Mutations in an antibody Fv against an acyl carrier protein

The target is the acyl carrier protein from Pseudomonas.

Target sequence: MDKADISSRIKEIIANKVGVPEGDVSEKSRFIDDLGADSLDLVELMMAVEDEFETVITDDEAESIKTVGQAIDLIFTKAR

Starting design, VH then VL: VH: QVQLQQSGAELVRPGTSVKVSCKASGYTSTGDQIQWIKQRPGQGLEWIGVINHVDGYADYNANFKGKATLTADKSSSIVYMQLSSLTSDDSAVYFCARRSPEYGLALAYWGQGTTLTVSS VL: DVVMTQTPLSLPVSLGDQASISCSSSQSLLSSLRGNALHWYLQKPGQSPKLLIYKASNRVSGVPDRFSGSGSGTYFTLKISRVEAEDLGVYFCSQSLQQQATFGGGTKLEIK

Modelled complex:
């Protein structure tokens, strides 16, 4: 998978989970401050990402992710 | 129904290499990570590594670096594991497996296993 | 690496007995995302492992309710309330806390 494909799939997940148009989700978007996610939303988002890519995200990795771009970068590393 | 079909048993000589295959079939392939697990006779299970069958990216247990090489044929949903410089310690059953999102990412889908016998 | 330790190595039973198998881990398996990342498998002779219990306590569809899992963190138990002949084989615990799976050494459930 290239990074553009990963980015598109992750943005779709986020848009669906937080209830915003996909076009309002950018790599700079902060989950809490910009997209209004609470702690349960973040857990559900990370689980949905794990499900999509059939990969394990550790607690340390999940805690380090504050923006959409950081989520994309993590998955790109695991898919590489 | 997700199914993993592995190539047949191998009887090989020490010092050679062998290549075993795992073909995924069934529903969606969007996740596409195939795990490989070793089981020596009468012993436990040891994770070898994982390969993304779409782009061929692989990651390995440090104990299998230099021993196992994972590759993928993107067009056919087949992944391969090559074992090199074979010794009797490599005699085992080798499984491919997939994680299941439905079951908490547990390894829920297993191939039937490929028995490798390295005889002197 | 997460080390998984399983006891006993061999568990002889009579049909109809209760069986109990323990699994411990070198670090907590309690994930903030999914809870306990601990799974139980049965492997019968000549077969691949079959998932029975996921996330410590959840039965896979089709697994009989005589199988139950419990525990959290670093210590987990699989119980079989009335052992049947089809339950015989080797049981493994495994963790999915990390991408690299690790497995307990196995418990052979056999007729005494």
């Amino acid at each position: 998978m290239d990074k553009a494909d990963i980015s598109s799939r992750i943005k779709e997940i986020i848009a669906n989970k937080v209830g915003v148009p996909e076009g309002d989700v950018s790599e700079k978007s902060r989950f809490i401050d910009d997209l209004g996610a609470d702690s349960l939303d973040l857990v559900e988002l990370m689980m949905a990402v794990e499900d999509e890519f059939e990969t394990v995200i550790t607690d340390d990795e999940a805690e380090s992710i504050k923006t959409v771009g950081q989520a994309i970068d993590l998955i790109f590393t695991k898919a590489r | 129904q997700v199914q993993l079909q592995q190539s047949g048993a191998e009887l090989v000589r020490p010092g050679t290499s062998v290549k075993v295959s795992c073909k995924a079939s069934g529903y969606t392939s969007t996740g596409d990570q195939i795990q490989w697990i070793k089981q020596r006779p009468g012993q436990g299970l040891e994770w070898i590594g994982v390969i993304n069958h779409v782009d061929g990216y692989a990651d390995y247990n440090a104990n299998f670096k230099g021993k196992a090489t994972l590759t993928a044929d993107k067009s056919s949903s087949i992944v391969y594991m090559q074992l090199s410089s074979l010794t009797s310690d490599d005699s085992a059953v080798y499984f491919c497996a997939r994680r299941s999102p439905e079951y908490g990412l547990a390894l829920a889908y297993w191939g039937q296993g490929t028995t490798l016998t390295v005889s002197s | 690496d997460v080390v998984m330790t399983q006891t006993p190595l061999s568990l002889p039973v009579s049909l109809g007995d209760q069986a109990s198998i323990s699994c411990s881990s070198s670090q907590s398996l309690l994930s903030s995302l999914r809870g306990n990342a601990l799974h139980w498998y049965l492997q019968k002779p000549g077969q691949s492992p079959k998932l029975l219990i996921y996330k410590a306590s959840n039965r896979v569809s089709g697994v009989p309710d005589r199988f139950s899992g419990s525990g959290s963190g670093t210590y987990f138990t699989l119980k079989i309330s009335r052992v049947e002949a089809e339950d015989l084989g080797v049981y493994f615990c495994s963790q999915s806390l990390q991408q690299q799976a690790t497995f307990g050494g196995g418990t052979k459930l056999e007729i005494k």

Every structure and every binding effect described here is a computed prediction, not a laboratory measurement.

Residues are numbered sequentially along each chain. The first design carries VH T30D/D55E, in CDR-H1 and CDR-H2, and VL Q99S in CDR-L3. How does it compare with the start?

Prediction: a large loss, so the start remains the best design so far. In the start, VH T30 lies lightly against the target's R9 and E52, VH D55 hydrogen-bonds through its side chain to the backbone of the target's M1, and VL Q99 grazes the target's T55 and V56. With the mutations, the model finds no reliable placement, so no new contacts can be read. A second negative charge near the target's E52 may contribute, but the three mutations cannot be separated.

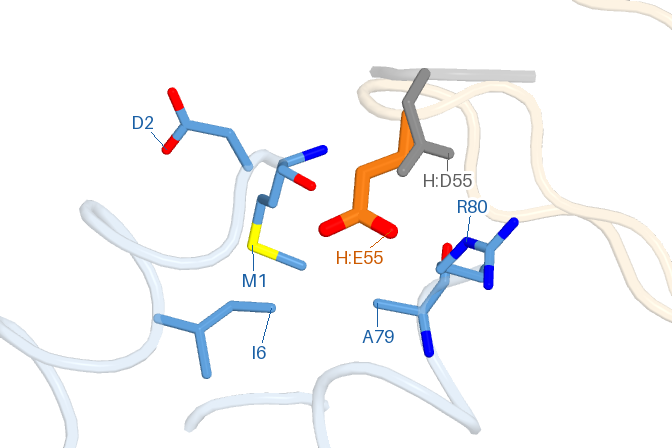
Close-up of VH D55E, laid onto the earlier design's pose, with the old side chain gray, the new one orange and the target's M1, D2, I6, A79 and R80 blue. Each close-up shows one of several predicted models, with close polar atoms joined by dashes; some don't hold up in repeat predictions, and the text doesn't count them.

Next comes a single mutation in CDR-L3, VL L97I, which swaps one nonpolar side chain for another of the same size. Does so small a change matter?

Prediction: it is computed to be favorable, and I97 is carried forward. Leucine touches the target's V56 and T58 only lightly, and isoleucine does the same. The contacts therefore do not explain the gain.

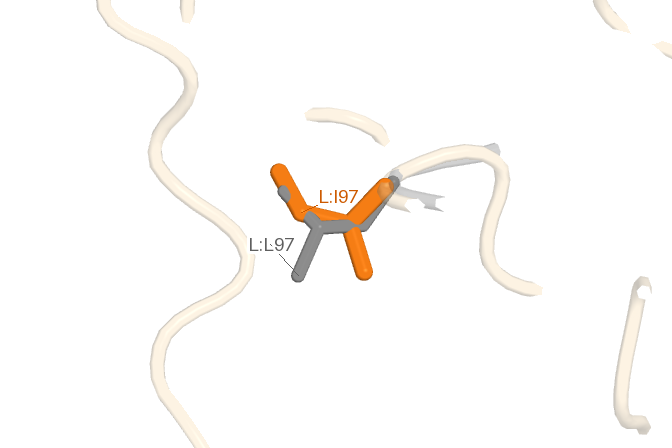
Close-up of VL L97I, with no target residue close enough to be drawn.

The best design so far now receives VH D32P in CDR-H1, replacing an acidic residue with a neutral one. Is the charge worth keeping?

Prediction: the mutation is predicted to strengthen binding, and P32 is kept. D32 sits against the target's E54, a residue of the same charge. P32 makes no steady contact in this model, while VH V54 gains one with the target's M1. The likely reason is relief of repulsion between two negative charges.

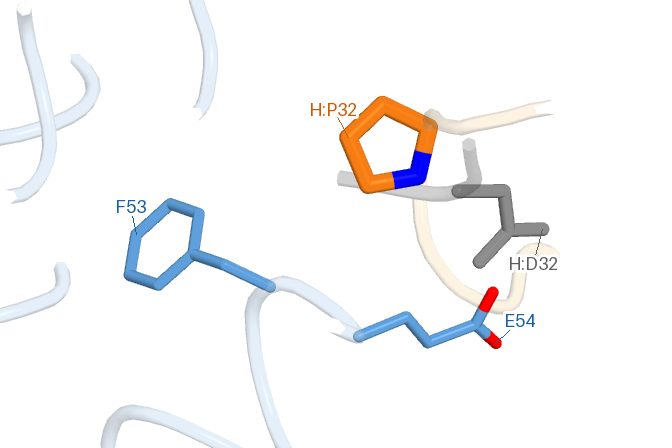
Close-up of VH D32P with the target's F53 and E54.

Three VH mutations follow: D55E in CDR-H2 and P101L/L105V in CDR-H3. All are modest changes on paper. Are they tolerated together?

Prediction: this design is expected to reduce affinity greatly, and it is set aside. Beforehand, VH D55 lies lightly by the target's M1, A79 and R80, P101 rests on the target's D51 and E54, and L105 covers the target's E50 and V56. Afterwards the model gives no dependable placement. Valine is smaller than leucine and may fill its site less well, but nothing here shows which mutation is responsible.

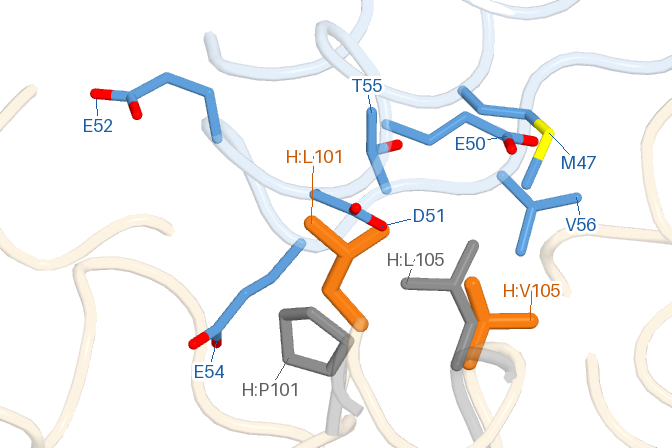
Close-up of VH P101L/L105V, laid onto the earlier design's pose, with the target's M47, E50, D51, E52, E54, T55 and V56.

CDR-H3 changes again, with VH R99M/P101L. One mutation removes a positive charge and the other enlarges a nonpolar side chain. What follows?

Prediction: a large loss, and the best design so far stands. This time the complex can be read. R99 rests on the target's V56, whereas M99 has only light contact with the target's E54, T55 and V56. L101 keeps the target's D51 but loses E54, and the unchanged VH L105 loses V56. New contacts from VH Q33 to the target's E54 and from VH D55 to the backbone of M1 do not make up for this. Losing a positive charge near acidic E54 may play a part, though the two mutations are not separated.

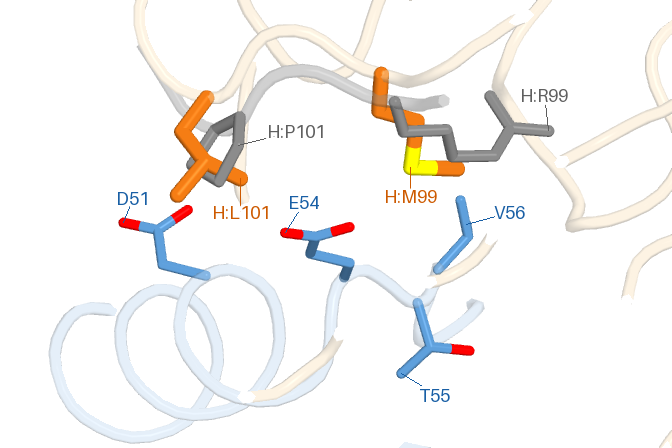
Close-up of VH R99M/P101L with the target's D51, E54, T55 and V56.

The next design combines VH P101T/L105I in CDR-H3 with VL L33T in CDR-L1. Can these sites accept such substitutes?

Prediction: it is predicted to bind far more weakly and is not kept. Before the change, VH P101 touches the target's D51 and E54, VH L105 touches E50 and V56, and VL L33 sits among the target's V43, M46 and I57. No trustworthy placement remains afterwards. Polar threonine probably suits VL L33's nonpolar surroundings poorly, but the blame cannot be assigned.

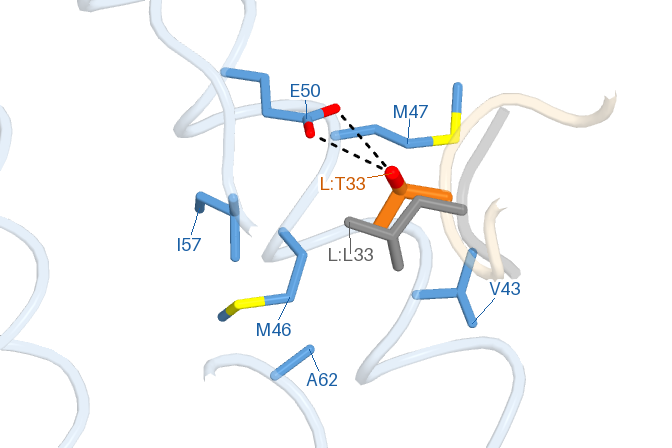
Close-up of VL L33T with the target's V43, M46, M47, E50, I57 and A62.

Now VH Q33R in CDR-H1 and Y57F in CDR-H2 join VL Q99E in CDR-L3. Two of these add charge, one of each sign. Do they help?

Prediction: a predicted gain, and all three are carried forward. Q33 only grazes the target, while R33 rests on the target's T55 and its side chain hydrogen-bonds to the backbone of K78. F57 keeps the contact with the target's R80 and adds A79. VL E99 keeps the hydrogen bond to the target's T55 and adds one to the backbone of V56. VH T30 also gains a hydrogen bond to the target's E52. Arginine's longer, charged side chain may reach more partners, but the gain belongs to the set.

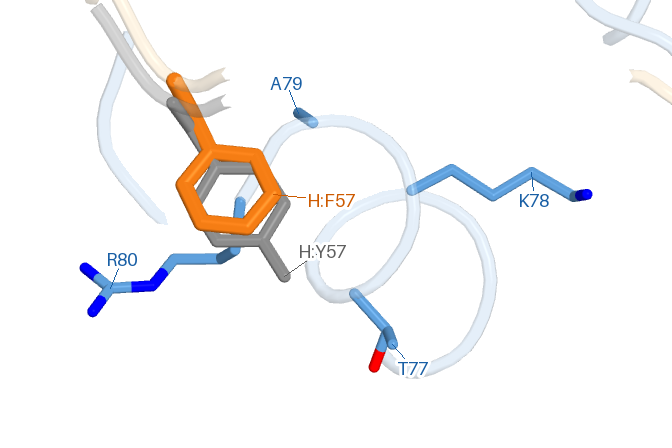
Close-up of VH Y57F with the target's T77, K78, A79 and R80.

From here, VH T30I in CDR-H1 is paired with VL S32R in CDR-L1. One mutation adds nonpolar surface and the other positive charge. Is either change felt?

Prediction: no clear change in binding, so the pair is not adopted. I30 gives up T30's hydrogen bond to the target's E52 but leans on M1, R9, E52 and F53. VL S32 hydrogen-bonds to the target's D59 through both backbone and side chain. R32 keeps the backbone bond and rests on D59, without a salt bridge. New contacts may simply offset lost ones.

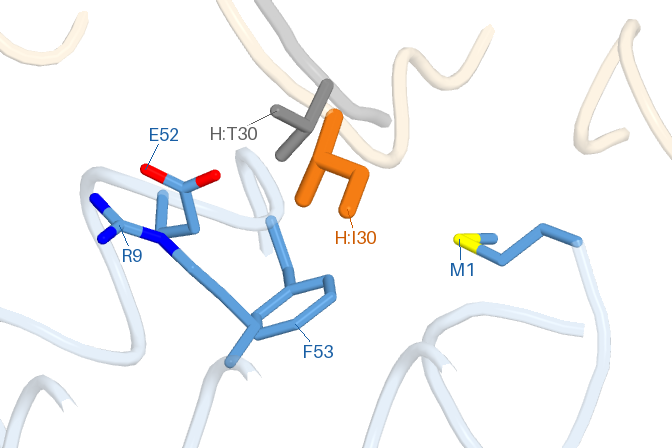
Close-up of VH T30I with the target's M1, R9, E52 and F53.

The next pair is VH H53R in CDR-H2 and VL S32L in CDR-L1. What does leucine do where serine was?

Prediction: the pair is expected to enhance affinity, and both mutations are kept. VH position 53 has no steady target contact before or after. VL L32 loses the side-chain hydrogen bond to the target's D59, keeps the backbone one, and lies against D59 and E63. Elsewhere, VH R33 gains a hydrogen bond to the backbone of the target's R80, VH N52 reaches R80 and VL L33 reaches E50, while VH V54 lets go of M1. Leucine's larger surface may compensate for the lost polar contact, but the pair is not separated.

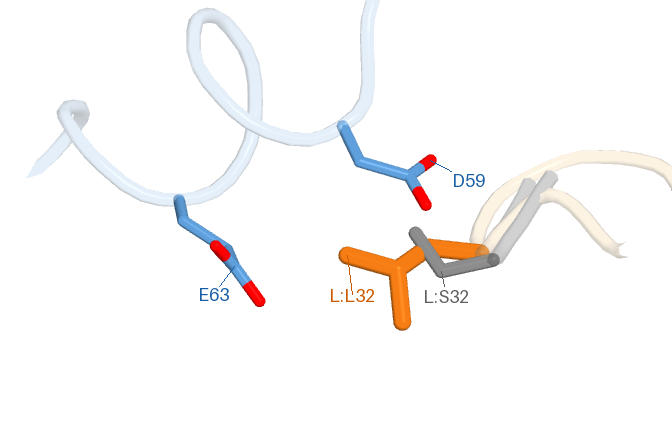
Close-up of VL S32L with the target's D59 and E63.

VH D55L in CDR-H2 now removes a negative charge, and VL Q98R in CDR-L3 adds a positive one. Is that a good trade?

Prediction: the design is computed to be unfavorable, a plain loss, and is dropped. VH D55 forms a salt bridge with the target's R80, but L55 only brushes M1 and A79. VL position 98 touches the target's V56 and T58 lightly in either form. The lost charge pair is the likelier cause, though Q98R is not excluded.

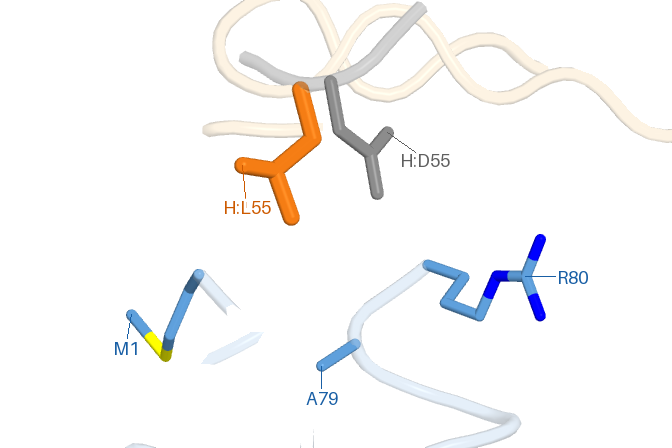
Close-up of VH D55L with the target's M1, A79 and R80.

A single mutation, VH R33Q, returns this CDR-H1 position to its starting residue while everything else stays. How much does the arginine matter?

Prediction: a large loss, and R33 remains. Its side chain hydrogen-bonds to the backbone of the target's F53, K78 and R80 and rests on T55, whereas Q33 has only light contacts. VH N52 also loses its hydrogen bond to the backbone of the target's A79 and its contact with R80, and VH D55 shifts from R80 towards M1. Here the effect is isolated: in this design, the shorter, uncharged glutamine appears unable to replace arginine.

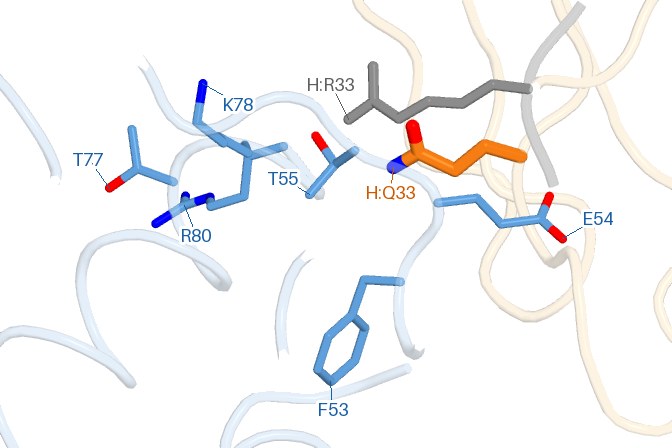
Close-up of VH R33Q with the target's F53, E54, T55, T77, K78 and R80.

Another single mutation, VL L33I, tests CDR-L1 with a nonpolar side chain of equal size. Does the exact shape count?

Prediction: binding is computed to be about the same, and leucine stays. L33 touches the target's V43, M46, E50 and I57. I33 loses V43 and gains M47, while the neighboring VL R34 loses its hydrogen bond to the backbone of M47. Similar size and polarity probably explain the tolerance.

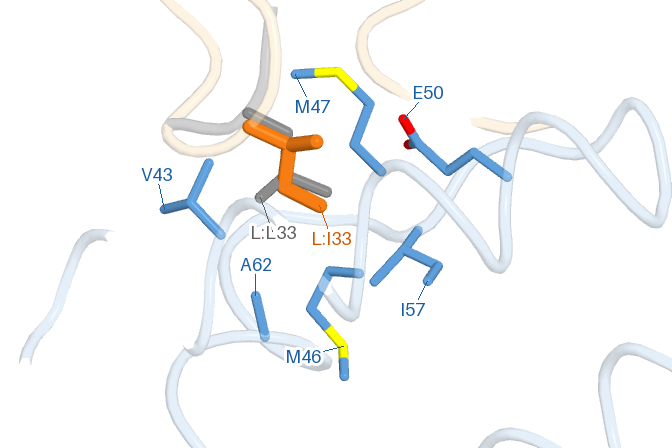
Close-up of VL L33I with the target's V43, M46, M47, E50, I57 and A62.

VH R98F in CDR-H3 takes away a positive charge, and VL S31R in CDR-L1 supplies one elsewhere. Can the new charge stand in for the old?

Prediction: it is predicted to weaken binding greatly, and neither mutation is kept. VH R98 forms a salt bridge with the target's E54, while F98 has no steady contact. VL R31 does gain a salt bridge with the target's E50 and a hydrogen bond to the backbone of I57. Yet VH R33 loses T55, and VH N52 and D55 both lose R80. Losing the charge pair at E54 is the probable cause, though the pair was tested only together.

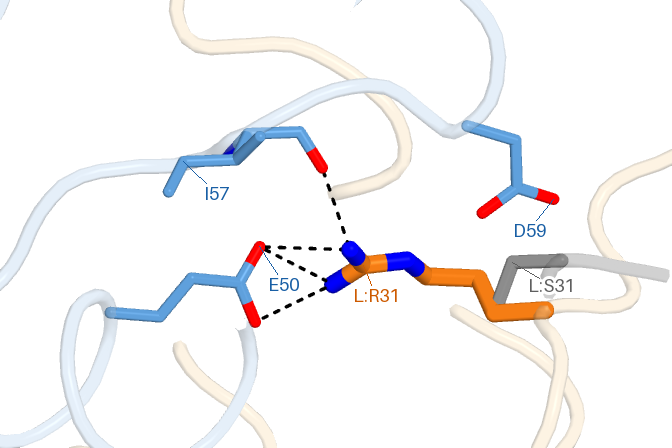
Close-up of VL S31R with the target's E50, I57 and D59.

Two CDR-H2 mutations come next, VH D55E/F57V. The first keeps the charge and the second drops the aromatic ring. Is anything lost?

Prediction: no real difference, so the best design so far is unchanged. E55 still touches the target's R80, though without D55's salt bridge, and V57 touches R80 as F57 does. Retained negative charge at position 55 may be enough, and an aromatic ring at 57 seems unnecessary here.

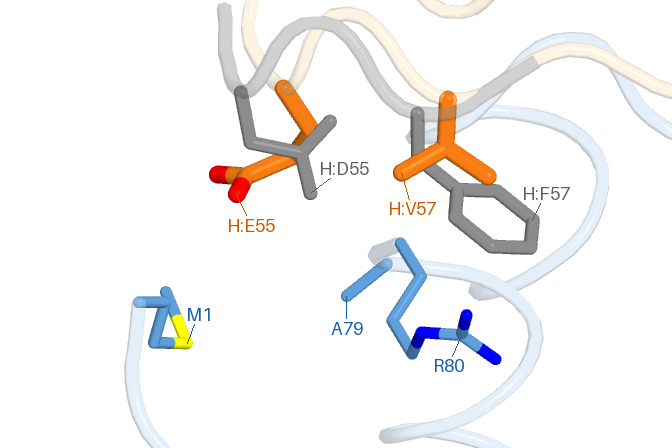
Close-up of VH D55E/F57V with the target's M1, A79 and R80.

In CDR-L1, VL L32F/L33P replaces two neighboring leucines with other nonpolar residues. Is nonpolar character sufficient?

Prediction: a large loss, and both leucines stay. L32 hydrogen-bonds through its backbone to the target's D59 and rests on D59 and E63. F32 abandons these for V43. P33 touches the target's V43 and M47, giving up M46, E50 and I57. Smaller proline probably covers this patch less well than leucine, but the two effects are merged.

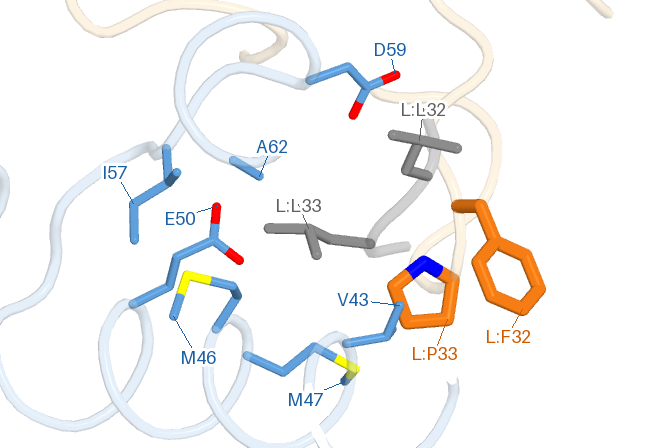
Close-up of VL L32F/L33P with the target's V43, M46, M47, E50, I57, D59 and A62.

Three phenylalanines arrive together: VH L105F in CDR-H3, VL L30F in CDR-L1 and VL I97F in CDR-L3. Is there room for them?

Prediction: the design is expected to reduce affinity by a wide margin and is rejected. VH L105 rests on the target's E50 and V56, VL L30 lies lightly by D59, and VL I97 lightly by V56 and T58. Once mutated, the complex has no placement the model can support. Added bulk is a plausible reason, but the offending position is unknown.

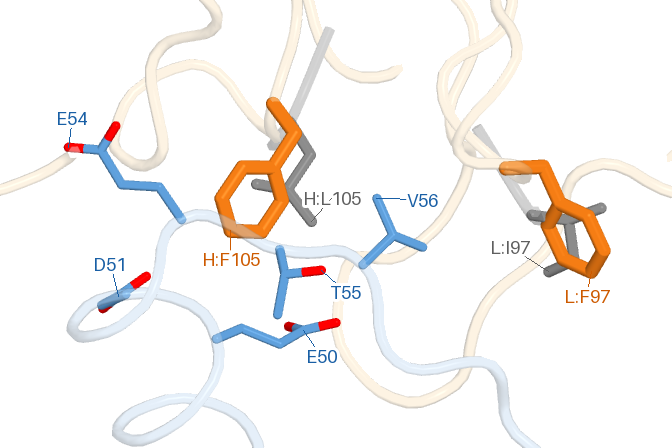
Close-up of VH L105F and VL I97F with the target's E50, D51, E54, T55 and V56.

The next set is VH F57E in CDR-H2, VL S31G in CDR-L1 and VL I97T in CDR-L3. The first puts a negative charge where a ring was. Does it pay?

Prediction: binding is predicted to stay level, and the set is not adopted. VH E57 keeps contact with the target's R80 and adds a salt bridge. VL G31 stays lightly near the target's D59, and VL T97 lightly near V56 and T58, as before. The new attraction between opposite charges brings no visible net benefit, and the contacts do not say why.

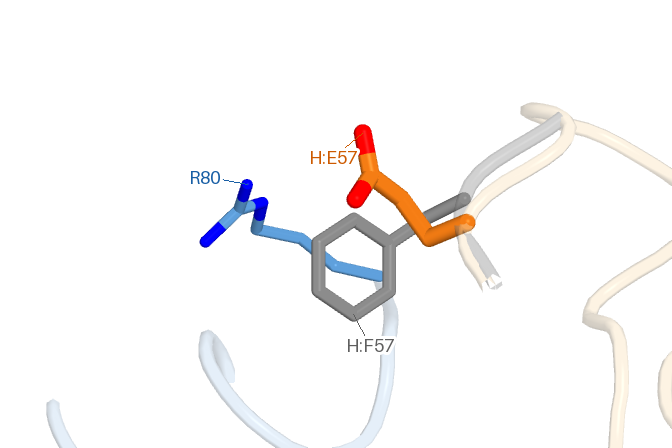
Close-up of VH F57E with the target's R80.

The next design joins VH L105P in CDR-H3, VL L33T in CDR-L1 and VL E99P in CDR-L3. Three contacting positions change at once. Does the interface hold?

Prediction: a large loss, so the earlier best is retained. VH L105 covers the target's E50 and V56, VL L33 touches V43, M46, E50 and I57, and the side chain of VL E99 hydrogen-bonds to T55 and to the backbone of V56. The mutated complex has no credible placement. Proline cannot supply glutamate's side-chain hydrogen bonds, which may contribute, but the three are not separated.

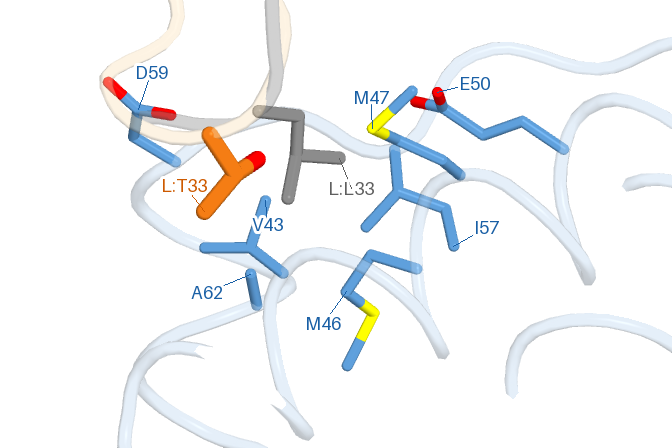
Close-up of VL L33T with the target's V43, M46, M47, E50, I57, D59 and A62.

The best design overall is therefore the one that added VH H53R and VL S32L. It carries VH D32P/Q33R/H53R/Y57F and VL S32L/L97I/Q99E, and it is predicted to bind far more tightly than the start.

Final design, VH then VL: VH: QVQLQQSGAELVRPGTSVKVSCKASGYTSTGPRIQWIKQRPGQGLEWIGVINRVDGFADYNANFKGKATLTADKSSSIVYMQLSSLTSDDSAVYFCARRSPEYGLALAYWGQGTTLTVSS VL: DVVMTQTPLSLPVSLGDQASISCSSSQSLLSLLRGNALHWYLQKPGQSPKLLIYKASNRVSGVPDRFSGSGSGTYFTLKISRVEAEDLGVYFCSQSIQEQATFGGGTKLEIK

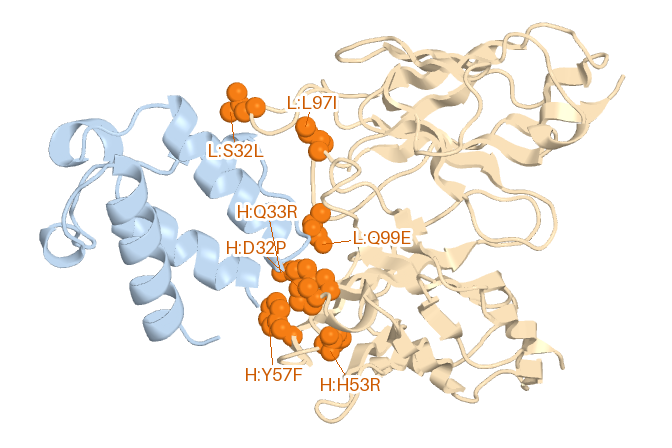
The whole final complex, with the target pale blue, the binder pale orange and the side chains that differ from the start as orange spheres.

What does this target want from a binder? The predictions favor positive charge facing its acidic residues. VH R98 pairs with the target's E54, and VL R34 pairs with E50 and D51, although R34 was never mutated. A negative charge at VH 32, close to E54, is best avoided. VH R33 has the clearest support, because changing it alone to glutamine brings a large predicted loss.

At the target's R80, the predictions favor an acidic residue at VH 55. Aspartate makes the salt bridge and glutamate appears tolerable, while leucine appears in a weaker design. VH 57 is permissive: phenylalanine, valine and glutamate all keep contact with R80.

The target's V43, M46 and I57 call for a nonpolar side chain at VL 33, where leucine and isoleucine perform alike. Threonine and proline there appear only in designs with large losses, always beside other mutations. Leucine at VL 32 belongs to a favorable pair, and isoleucine at VL 97 is favorable alone, for reasons the contacts do not show. Glutamate at VL 99 offers hydrogen bonds to the target's T55 and V56, and the predictions give no support for serine or proline there.

In CDR-H3, keeping VH R99, P101 and L105 is the cautious choice. Every design that alters any of them is predicted to lose heavily, but always with several mutations together, so the weight of each position remains uncertain.